An arginine on one of the target's loops stands out at this site, surrounded by aromatic rings and acidic side chains from the starting binder. The target is a DUF995 domain-containing protein from Comamonadaceae, possibly just one domain of it, and the binder is a 71-residue minibinder. Every structure and every change in binding here comes from computation, not experiment.

Target sequence: MFTRYAISALLCIAAVPAVSEESAPVQSRVFLSKAEIETTLIGKPIISSNLSTGMVSRWQFYSDGRVDFVNQSGPGKASGKWVLNPDGSMCVTMISRTGCRYWFRNEKDGGIANAQTREPNAPTVAEIRFE

Starting binder: DDDFGFDWDNVFNPEGLLAAARQTGDEELKREVLRIVIRFQRGEISDEEYQRLLDRAFRRFERRQRRRRRR

Predicted starting complex, target first:
């Protein structure tokens, strides 16, 4: 009656600590080149969803190297400068601090996202959509 | 890459900004960033003032770091 039930419950409980699954999964990513970033992102407003903080923000990267940022999850807007490097990294400078990200397409759905490195298992920082 | 883990979104992520400032170990930067964030959250300063004051605080920090390296 409940012997099969008890065995199944124990196996389910024992499998709960799936420590190997804590690693970021290897994702099917196609990283964008400098030229692809220029044609895909520059001049177009984007909505960015940061996966770790939950922050939603609007970005616009202008062809003259300016960038505008508007917080969508709260108050505030800011501006800065961007550069694209030959390796495809985009570096944004605001408040005298610089951070860099690499852009990629997720092959599964064609969605555009970014990560801090090109490592296949690097966590996705933000996913974007176009307005 | 980035300076002590700076992320693009941190400008309006107070917890991220304060954590980044703490990582530097620079007590003046920590105090300045905290004061600026609190004034912004209270509505006492505009977006432009907030960005200007943060930029100034980080520029001062960079100057202190350059002096330290030269010594």
């Amino acid at each position: 009656m409940f012997t099969r039930y008890a065995i199944s419950a124990l196996l389910c409980i024992a499998a709960v600590p799936a420590v190997s699954e804590e690693s970021a999964p290897v994702q099917s990513r196609v990283f964008l080149s400098k030229a692809e970033i220029e044609t895909t992102l520059i001049g177009k407003p984007i909505i960015s969803s940061n996966l770790s903080t939950g922050m939603v923000s609007r970005w616009q990267f202008y062809s003259d190297g300016r960038v505008d940022f508007v917080n969508q999850s709260g108050p505030g807007k800011a501006s800065g400068k961007w550069v694209l490097n030959p390796d495809g990294s985009m570096c944004v400078t605001m408040i005298s601090r610089t951070g860099c990200r690499y852009w990629f397409r997720n092959e599964k759905d064609g969605g555009i996202a970014n990560a801090q490195t090109r490592e296949p298992n690097a966590p996705t920082v933000a996913e974007i959509r176009f307005e | 890459d980035d300076d002590f883990g700076f992320d693009w979104d941190n400008v309006f992520n107070p917890e991220g900004l304060l954590a980044a400032a703490r990582q530097t170990g620079d007590e003046e930067l920590k105090r300045e960033v905290l004061r600026i964030v609190i004034r912004f959250q209270r509505g006492e300063i505009s977006d432009e003032e907030y960005q200007r004051l943060l930029d100034r605080a980080f520029r001062r920090f960079e100057r202190r770091q350059r002096r330290r390296r030269r010594r």

That arginine is the target's Arg97. The binder's opening loop and helix 4 gather around it and the nearby Ile95, while helix 1 lays Trp8 and Phe12 against the target's strands. Each design is made from, and compared with, the working design, meaning the best so far. All substitutions are in the binder.

## Design 1: helix 1

Q: Is the Trp8Arg variant predicted to lose or gain affinity relative to the starting binder?

A: It is predicted to lose a great deal. The binder's Trp8 rests against the target's Trp59, Phe61, Met90, Val92, Gly99, Arg101 and Trp103, and hydrogen-bonds to the Gly99 backbone. With arginine, no reliable bound arrangement emerges. A flexible, charged chain is probably a poor replacement for a broad ring in this largely hydrophobic pocket.

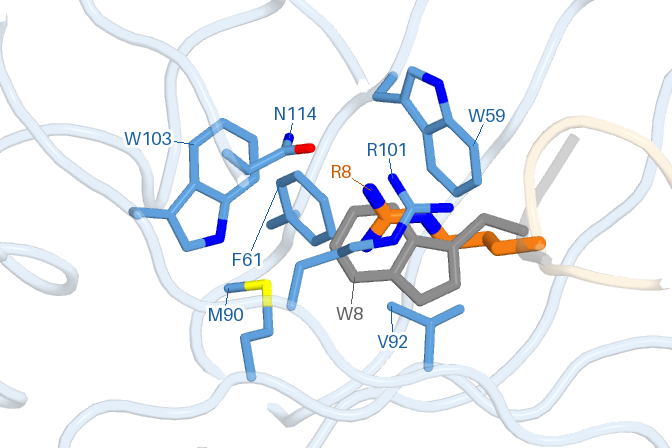
Trp8Arg near the target's Trp59, Val92 and Trp103, with the old side chain gray, the new one orange and target residues blue. Each close-up shows one of several predicted models, with close polar atoms joined by dashes; the text follows the consensus of the predictions, so the two can differ.

## Design 2: helices 1 and 2

Q: How would you describe the predicted impact of Trp8Arg/Ala20Tyr on binding?

A: Strongly negative, most likely. Arg8 keeps the backbone hydrogen bond and touches the target's Trp59 and Val92, but gives up the rest of the pocket and brings its positive charge close to the target's Arg101. Tyr20 reaches the target's Arg97, where alanine had no lasting contact, but the pair is still dropped.

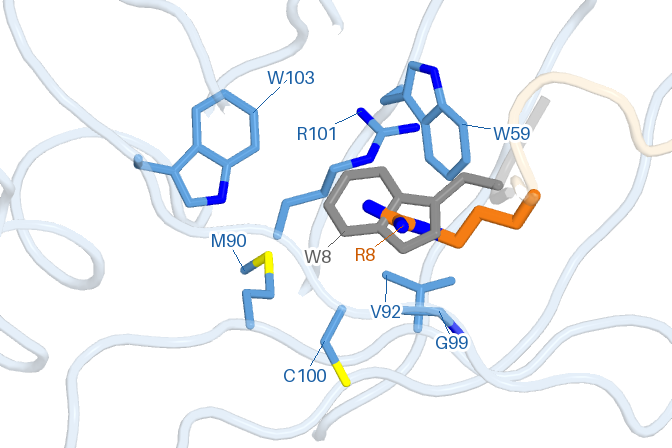
Trp8Arg with the target's Trp59, Val92, Gly99 and Arg101.

## Design 3: helices 1 and 4

Q: If we make Asp9Phe/Asp47Glu, do we expect to lose affinity?

A: Yes, predicted affinity falls sharply. Asp9 forms a salt bridge with the target's Arg101, hydrogen-bonds to Asn50 and touches Met55, while Asp47 hydrogen-bonds to the backbone of the target's Lys77. Phenylalanine cannot make those polar bonds, and glutamate may overreach. The variant has no dependable placement, and we cannot divide the blame.

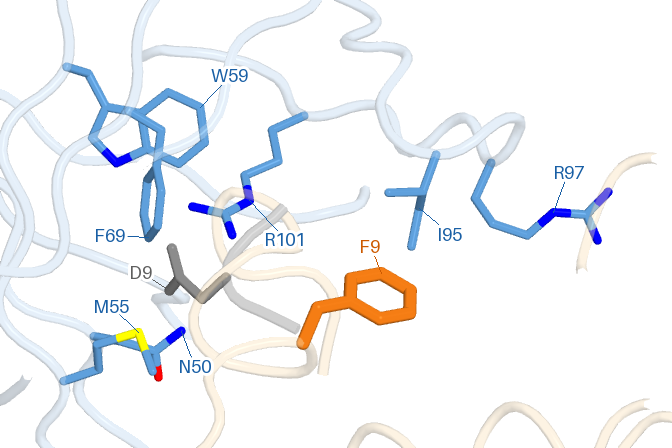
Asp9Phe, with the variant laid onto the earlier design's pose, near the target's Asn50, Met55 and Arg101.

## Design 4: the opening loop and helix 1

Q: Up, down or flat: where does Asp7His/Phe12Asp send predicted binding?

A: Down, a long way. Asp7 pairs with the target's Arg101 and hydrogen-bonds to Asn50, and Phe12 covers the target's Phe69, Gly76, Lys77 and Ala78. The variant cannot be positioned with confidence. Losing a salt bridge and putting a charge on a largely nonpolar patch could each contribute.

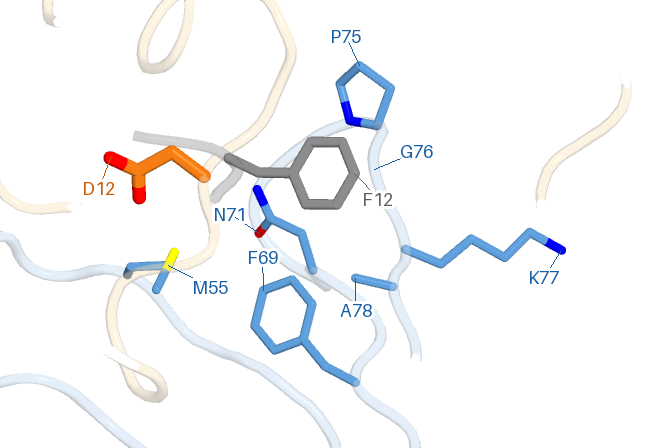
Phe12Asp with the target's Phe69, Gly76, Lys77 and Ala78.

## Design 5: helix 4

Q: If Arg66Ala went into the binder, would the modelled complex be more or less stable?

A: About equally stable. Neither arginine nor alanine makes lasting contact with the target from this position, so the interface presumably has little to gain or lose. The working design keeps Arg66.

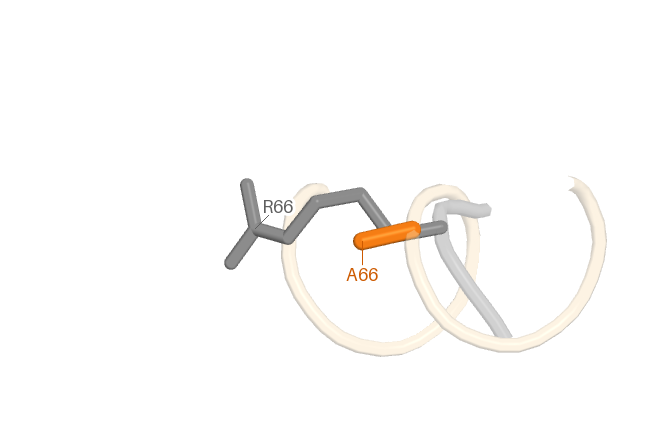
Arg66Ala, with no target residue close enough to be drawn.

## Design 6: the opening loop

Q: Can you tell me whether Phe6Met loses or gains predicted affinity?

A: It loses affinity in the prediction. Phe6 lies against the target's Ile95, Arg97 and Thr98, whereas methionine retains only Arg97. The binder's Val11 also slips off the target's Met94. Methionine is hydrophobic too, but it seems to cover this surface less well than a flat ring and adds nothing in return.

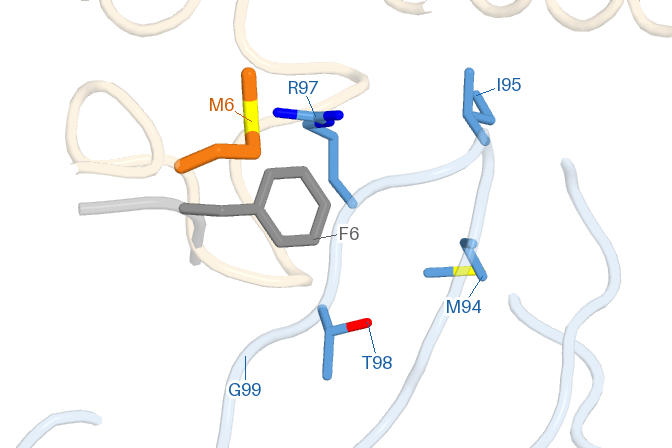
Phe6Met with the target's Ile95, Arg97 and Thr98.

## Design 7: the opening loop

Q: What impact on binding would you expect from Asp7Tyr?

A: A very negative one, most likely. Tyrosine gives up the bonds to the target's Arg101 and Asn50 and leans on Arg97 instead. The binder's Val11 picks up the target's Phe69, but Phe6 loses its hold on the target altogether. Asp7 therefore appears both to supply a complementary charge and to keep its loop in place.

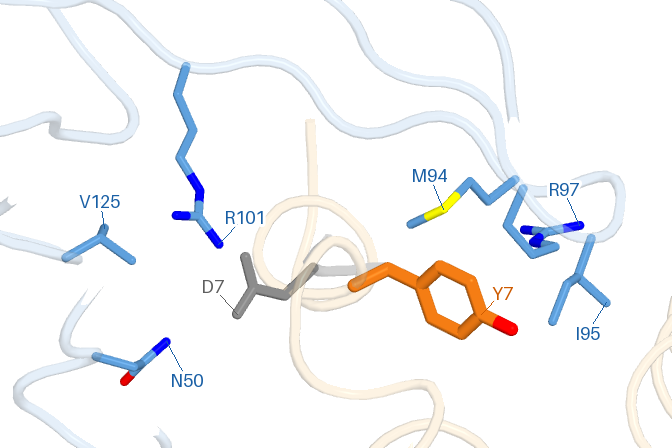
Asp7Tyr with the target's Asn50, Arg97 and Arg101.

## Design 8: helix 4

Q: Does Glu62Asp cost us affinity in the prediction?

A: No, we are predicted to gain it. Glu62 lies against the target's Arg97 and forms a salt bridge with it, and aspartate keeps only the bridge. The contacts alone do not explain the gain, though a shorter chain may give up less freedom when it pairs. Glu62Asp joins the working design.

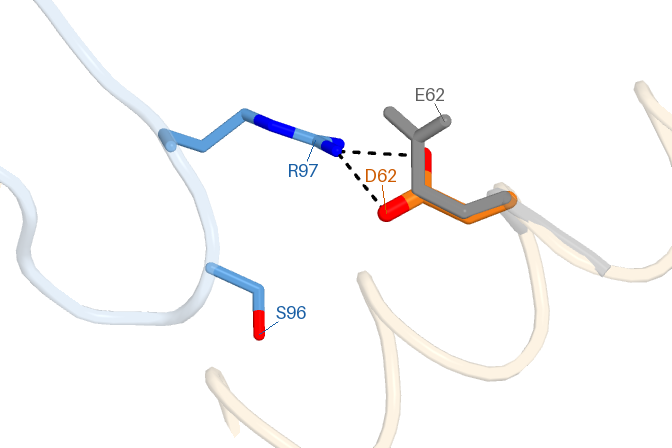
Glu62Asp beside the target's Ser96 and Arg97.

## Design 9: the opening loop

Q: Is predicted binding up, down or flat with Asp3Trp/Phe6Ser?

A: Flat. Trp3 trades a salt bridge with the target's Arg97 for packing against it. Ser6 leaves the target's Ile95, Arg97 and Thr98 to hydrogen-bond with Arg101 and Gln116, and the binder's Val11 loses the target's Met94. The new contacts may offset the old, suggesting that this loop has more than one way to sit. Neither substitution is kept.

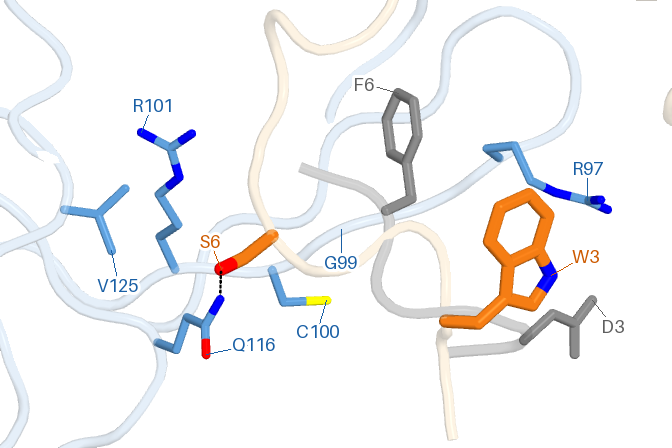
Asp3Trp/Phe6Ser, with the old binder laid onto the new pose, near the target's Arg97, Arg101 and Gln116.

## Design 10: helix 1

Q: With Phe12Leu in the binder, should we expect a more or less stable complex?

A: More stable, by prediction. Leucine keeps phenylalanine's contacts with the target's Phe69, Gly76 and Lys77, and exchanges Ala78 for Asn71. It is still hydrophobic, and its smaller, branched shape may settle more easily into this patch. The working design now carries Glu62Asp/Phe12Leu.

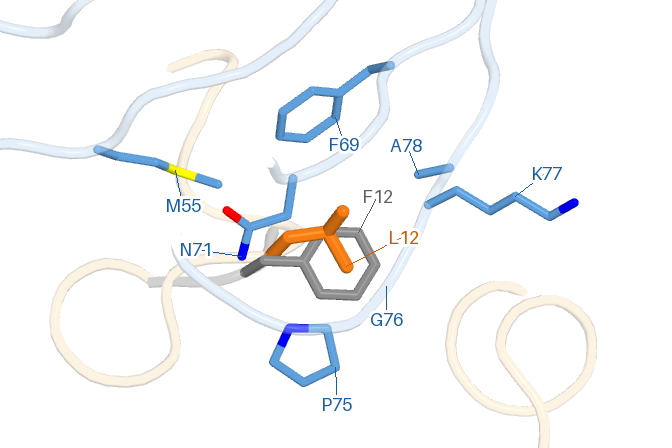
Phe12Leu with the target's Phe69, Asn71, Gly76 and Lys77.

## Design 11: helix 1

Q: In this updated working design, does Trp8Arg lose or gain predicted affinity?

A: It loses predicted affinity. Arg8 touches only the target's Val92 and the like-charged Arg101, without tryptophan's wider packing or its bond to the Gly99 backbone. Elsewhere, the binder's Phe4 gains the target's Arg97 and Leu12 loses the target's Asn71. The drop is milder than before, but the pocket still seems to prefer a large, uncharged ring.

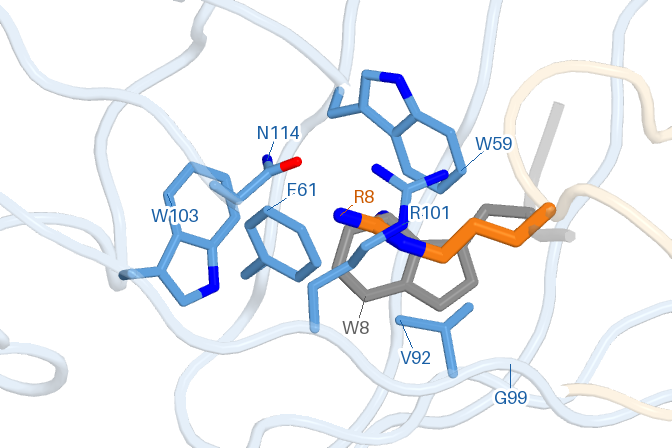
Trp8Arg with the target's Trp59, Val92, Arg101 and Trp103.

## Design 12: helix 4

Q: How would you describe the modelled effect of Leu54Ala on binding?

A: Severely negative, most likely. Both leucine and alanine touch the target's Ile95, and the binder even gains contacts elsewhere, with the target's Asn50, Met55 and Ala78, while losing Asn71. These changes do not account for so large a drop. Perhaps leucine's bulk is needed to enclose Ile95 or to support the binder's own fold.

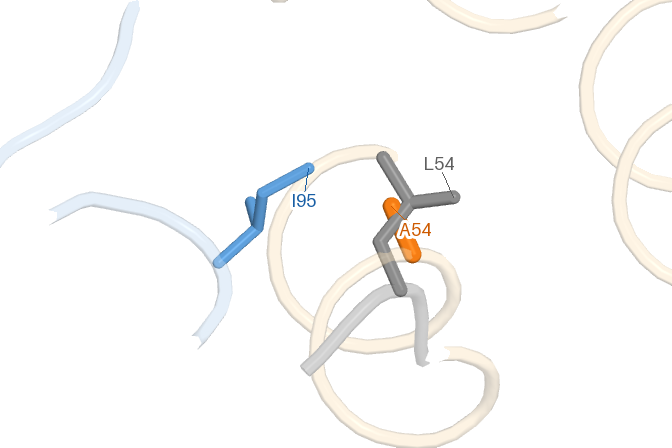
Leu54Ala beside the target's Ile95.

## Design 13: helices 2 and 4

Q: If we make Ala20Tyr/Tyr50Arg, is affinity predicted to fall?

A: No, it is predicted to rise. Tyr20 adds a contact with the target's Arg97, and aromatic rings generally pair well with arginine. The binder's position 50 has no lasting target contact before or after. Meanwhile, its Val11 gains the target's Phe69, and its Leu12 gains the target's Val70 and Ala78. We cannot credit either substitution alone, and both enter the working design.

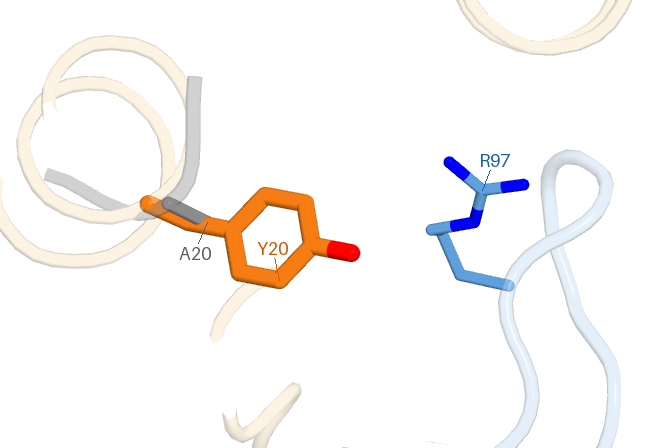
Ala20Tyr beside the target's Arg97.

## Design 14: helices 1 and 3

Q: Up, down or flat: what does Asp9Glu/Phe40Pro do to predicted binding?

A: Steeply down. Asp9 bonds to the target's Asn50 and Arg101, and Phe40 rests on the target's Pro75 and Gly76, but the variant finds no convincing bound position. Glutamate keeps the charge with a different reach, while proline removes an aromatic ring and may distort helix 3. Either could be responsible.

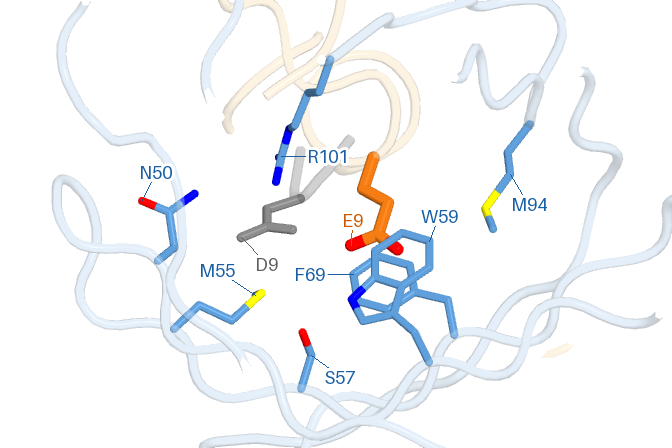
Asp9Glu, with the variant laid onto the earlier design's pose, near the target's Asn50, Met55 and Arg101.

## Design 15: helix 1

Q: Would Leu12Arg make the modelled complex more or less stable?

A: Much less stable. Arginine keeps the target's Phe69, Gly76 and Lys77 and reaches Met55, but loses Val70, Asn71 and Ala78. The binder's Val11, Phe40 and Arg59 also lose contacts. A long, charged chain probably suits this compact, largely nonpolar patch badly enough to unsettle the surrounding interface.

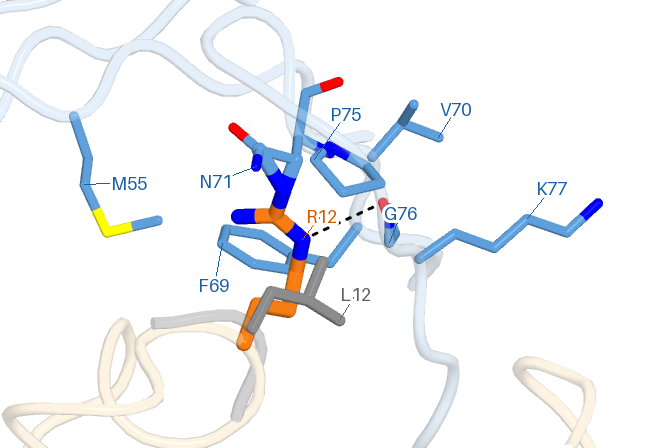
Leu12Arg with the target's Met55, Phe69, Gly76 and Lys77.

## Design 16: helix 4

Q: Would you say Gln51Val/Phe58Asn loses or gains affinity in the prediction?

A: It is predicted to lose heavily. Gln51 touches the target's Ala78 and hydrogen-bonds to the Ser79 backbone, while Phe58 lies against the target's Ile95 and Arg97. No trustworthy complex emerges for the variant. Valine's side chain cannot hydrogen-bond and asparagine offers little hydrophobic surface, so both are plausible causes.

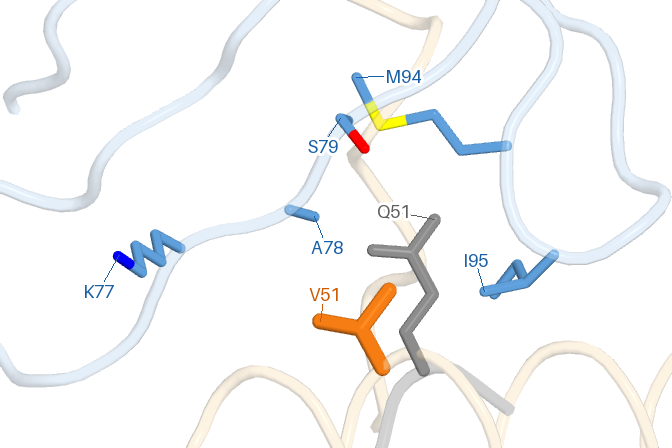
Gln51Val, with the variant laid onto the earlier design's pose, near the target's Ala78 and Ser79.

## Design 17: helix 4

Q: What is the predicted impact of Asp55Pro on binding?

A: Negative, most likely. Asp55 hydrogen-bonds to both the backbone and the side chain of the target's Ser96. Proline still touches the target's Ile95 but makes neither bond, and the binder's Arg59 lets go of Ser96 too. The loss of this polar network probably matters, and proline may also strain the helix.

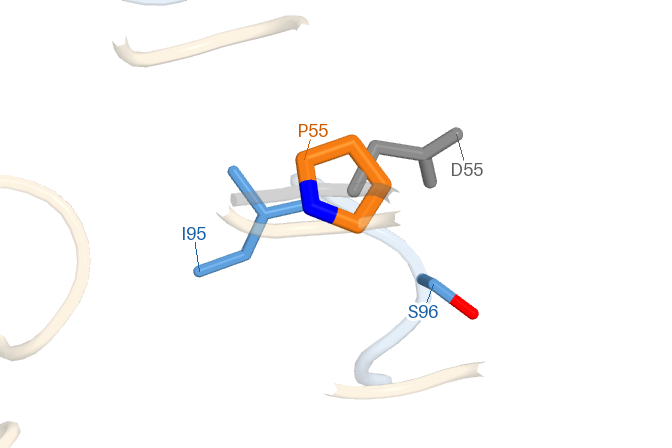
Asp55Pro with the target's Ile95 and Ser96.

## Design 18: helix 1

Q: With Leu12Ser, do we expect to lose affinity?

A: Yes, predicted affinity falls. Serine hydrogen-bonds to the target's Asn71 and still touches Phe69 and Gly76, but loses Val70, Lys77 and Ala78. The binder's Val11 reaches the target's Ala78, and its Arg50 bonds to the target's Lys77 backbone. These gains apparently cannot replace leucine's hydrophobic packing, so Leu12 stays.

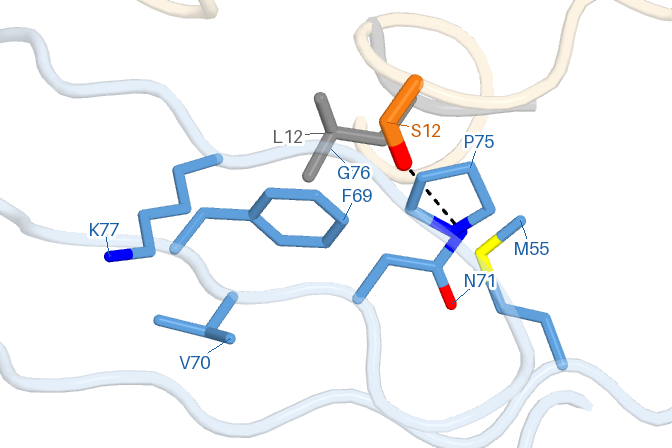
Leu12Ser with the target's Phe69, Asn71 and Gly76.

## The resulting binder

Design 13 is the best overall, carrying Phe12Leu/Ala20Tyr/Tyr50Arg/Glu62Asp. It is predicted to bind far better than the starting binder, and its interface is modelled with confidence.

Final binder: DDDFGFDWDNVLNPEGLLAYARQTGDEELKREVLRIVIRFQRGEISDEERQRLLDRAFRRFDRRQRRRRRR

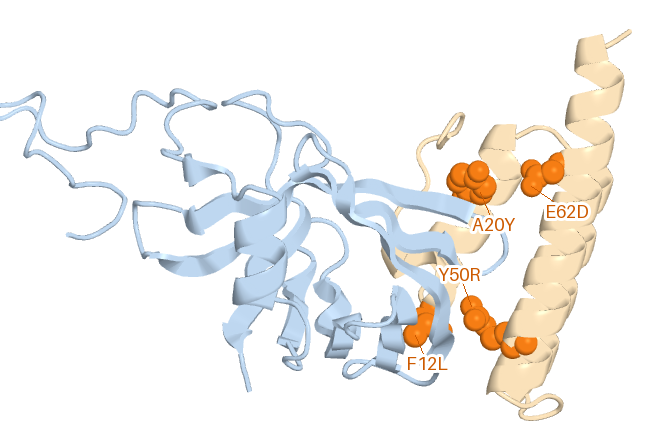
The whole final complex, with the target pale blue, the binder pale orange and side chains that differ from the start shown as orange spheres.

## What this target wants

The predictions favor firm hydrophobic anchors on helix 1. Keep tryptophan at binder position 8, in the pocket formed by the target's Trp59, Met90, Val92 and Trp103. At binder position 12, against the target's Phe69, they prefer leucine to phenylalanine, and clearly prefer it to serine or arginine. On helix 4, they favor leucine's bulk over alanine at position 54, beside the target's Ile95.

Around those anchors, they favor short acidic side chains: Asp7 facing the target's Arg101, Asp55 bonding to its Ser96, and Asp62 pairing with its Arg97. The best design also sets Phe6, Tyr20 and Phe58 against that arginine, although Tyr20 improves the prediction only as part of a pair with Arg50. The binder's Asp9, Phe40, Asp47, Gln51 and Phe58 are sensible to retain, but the evidence for each comes from paired substitutions.

The predictions argue against charge at the hydrophobic anchors, tyrosine in place of Asp7, methionine in place of Phe6, and proline in the contacting helices. They leave more freedom at binder position 66, away from the target, and at positions 3 and 6 when those change together and find new partners.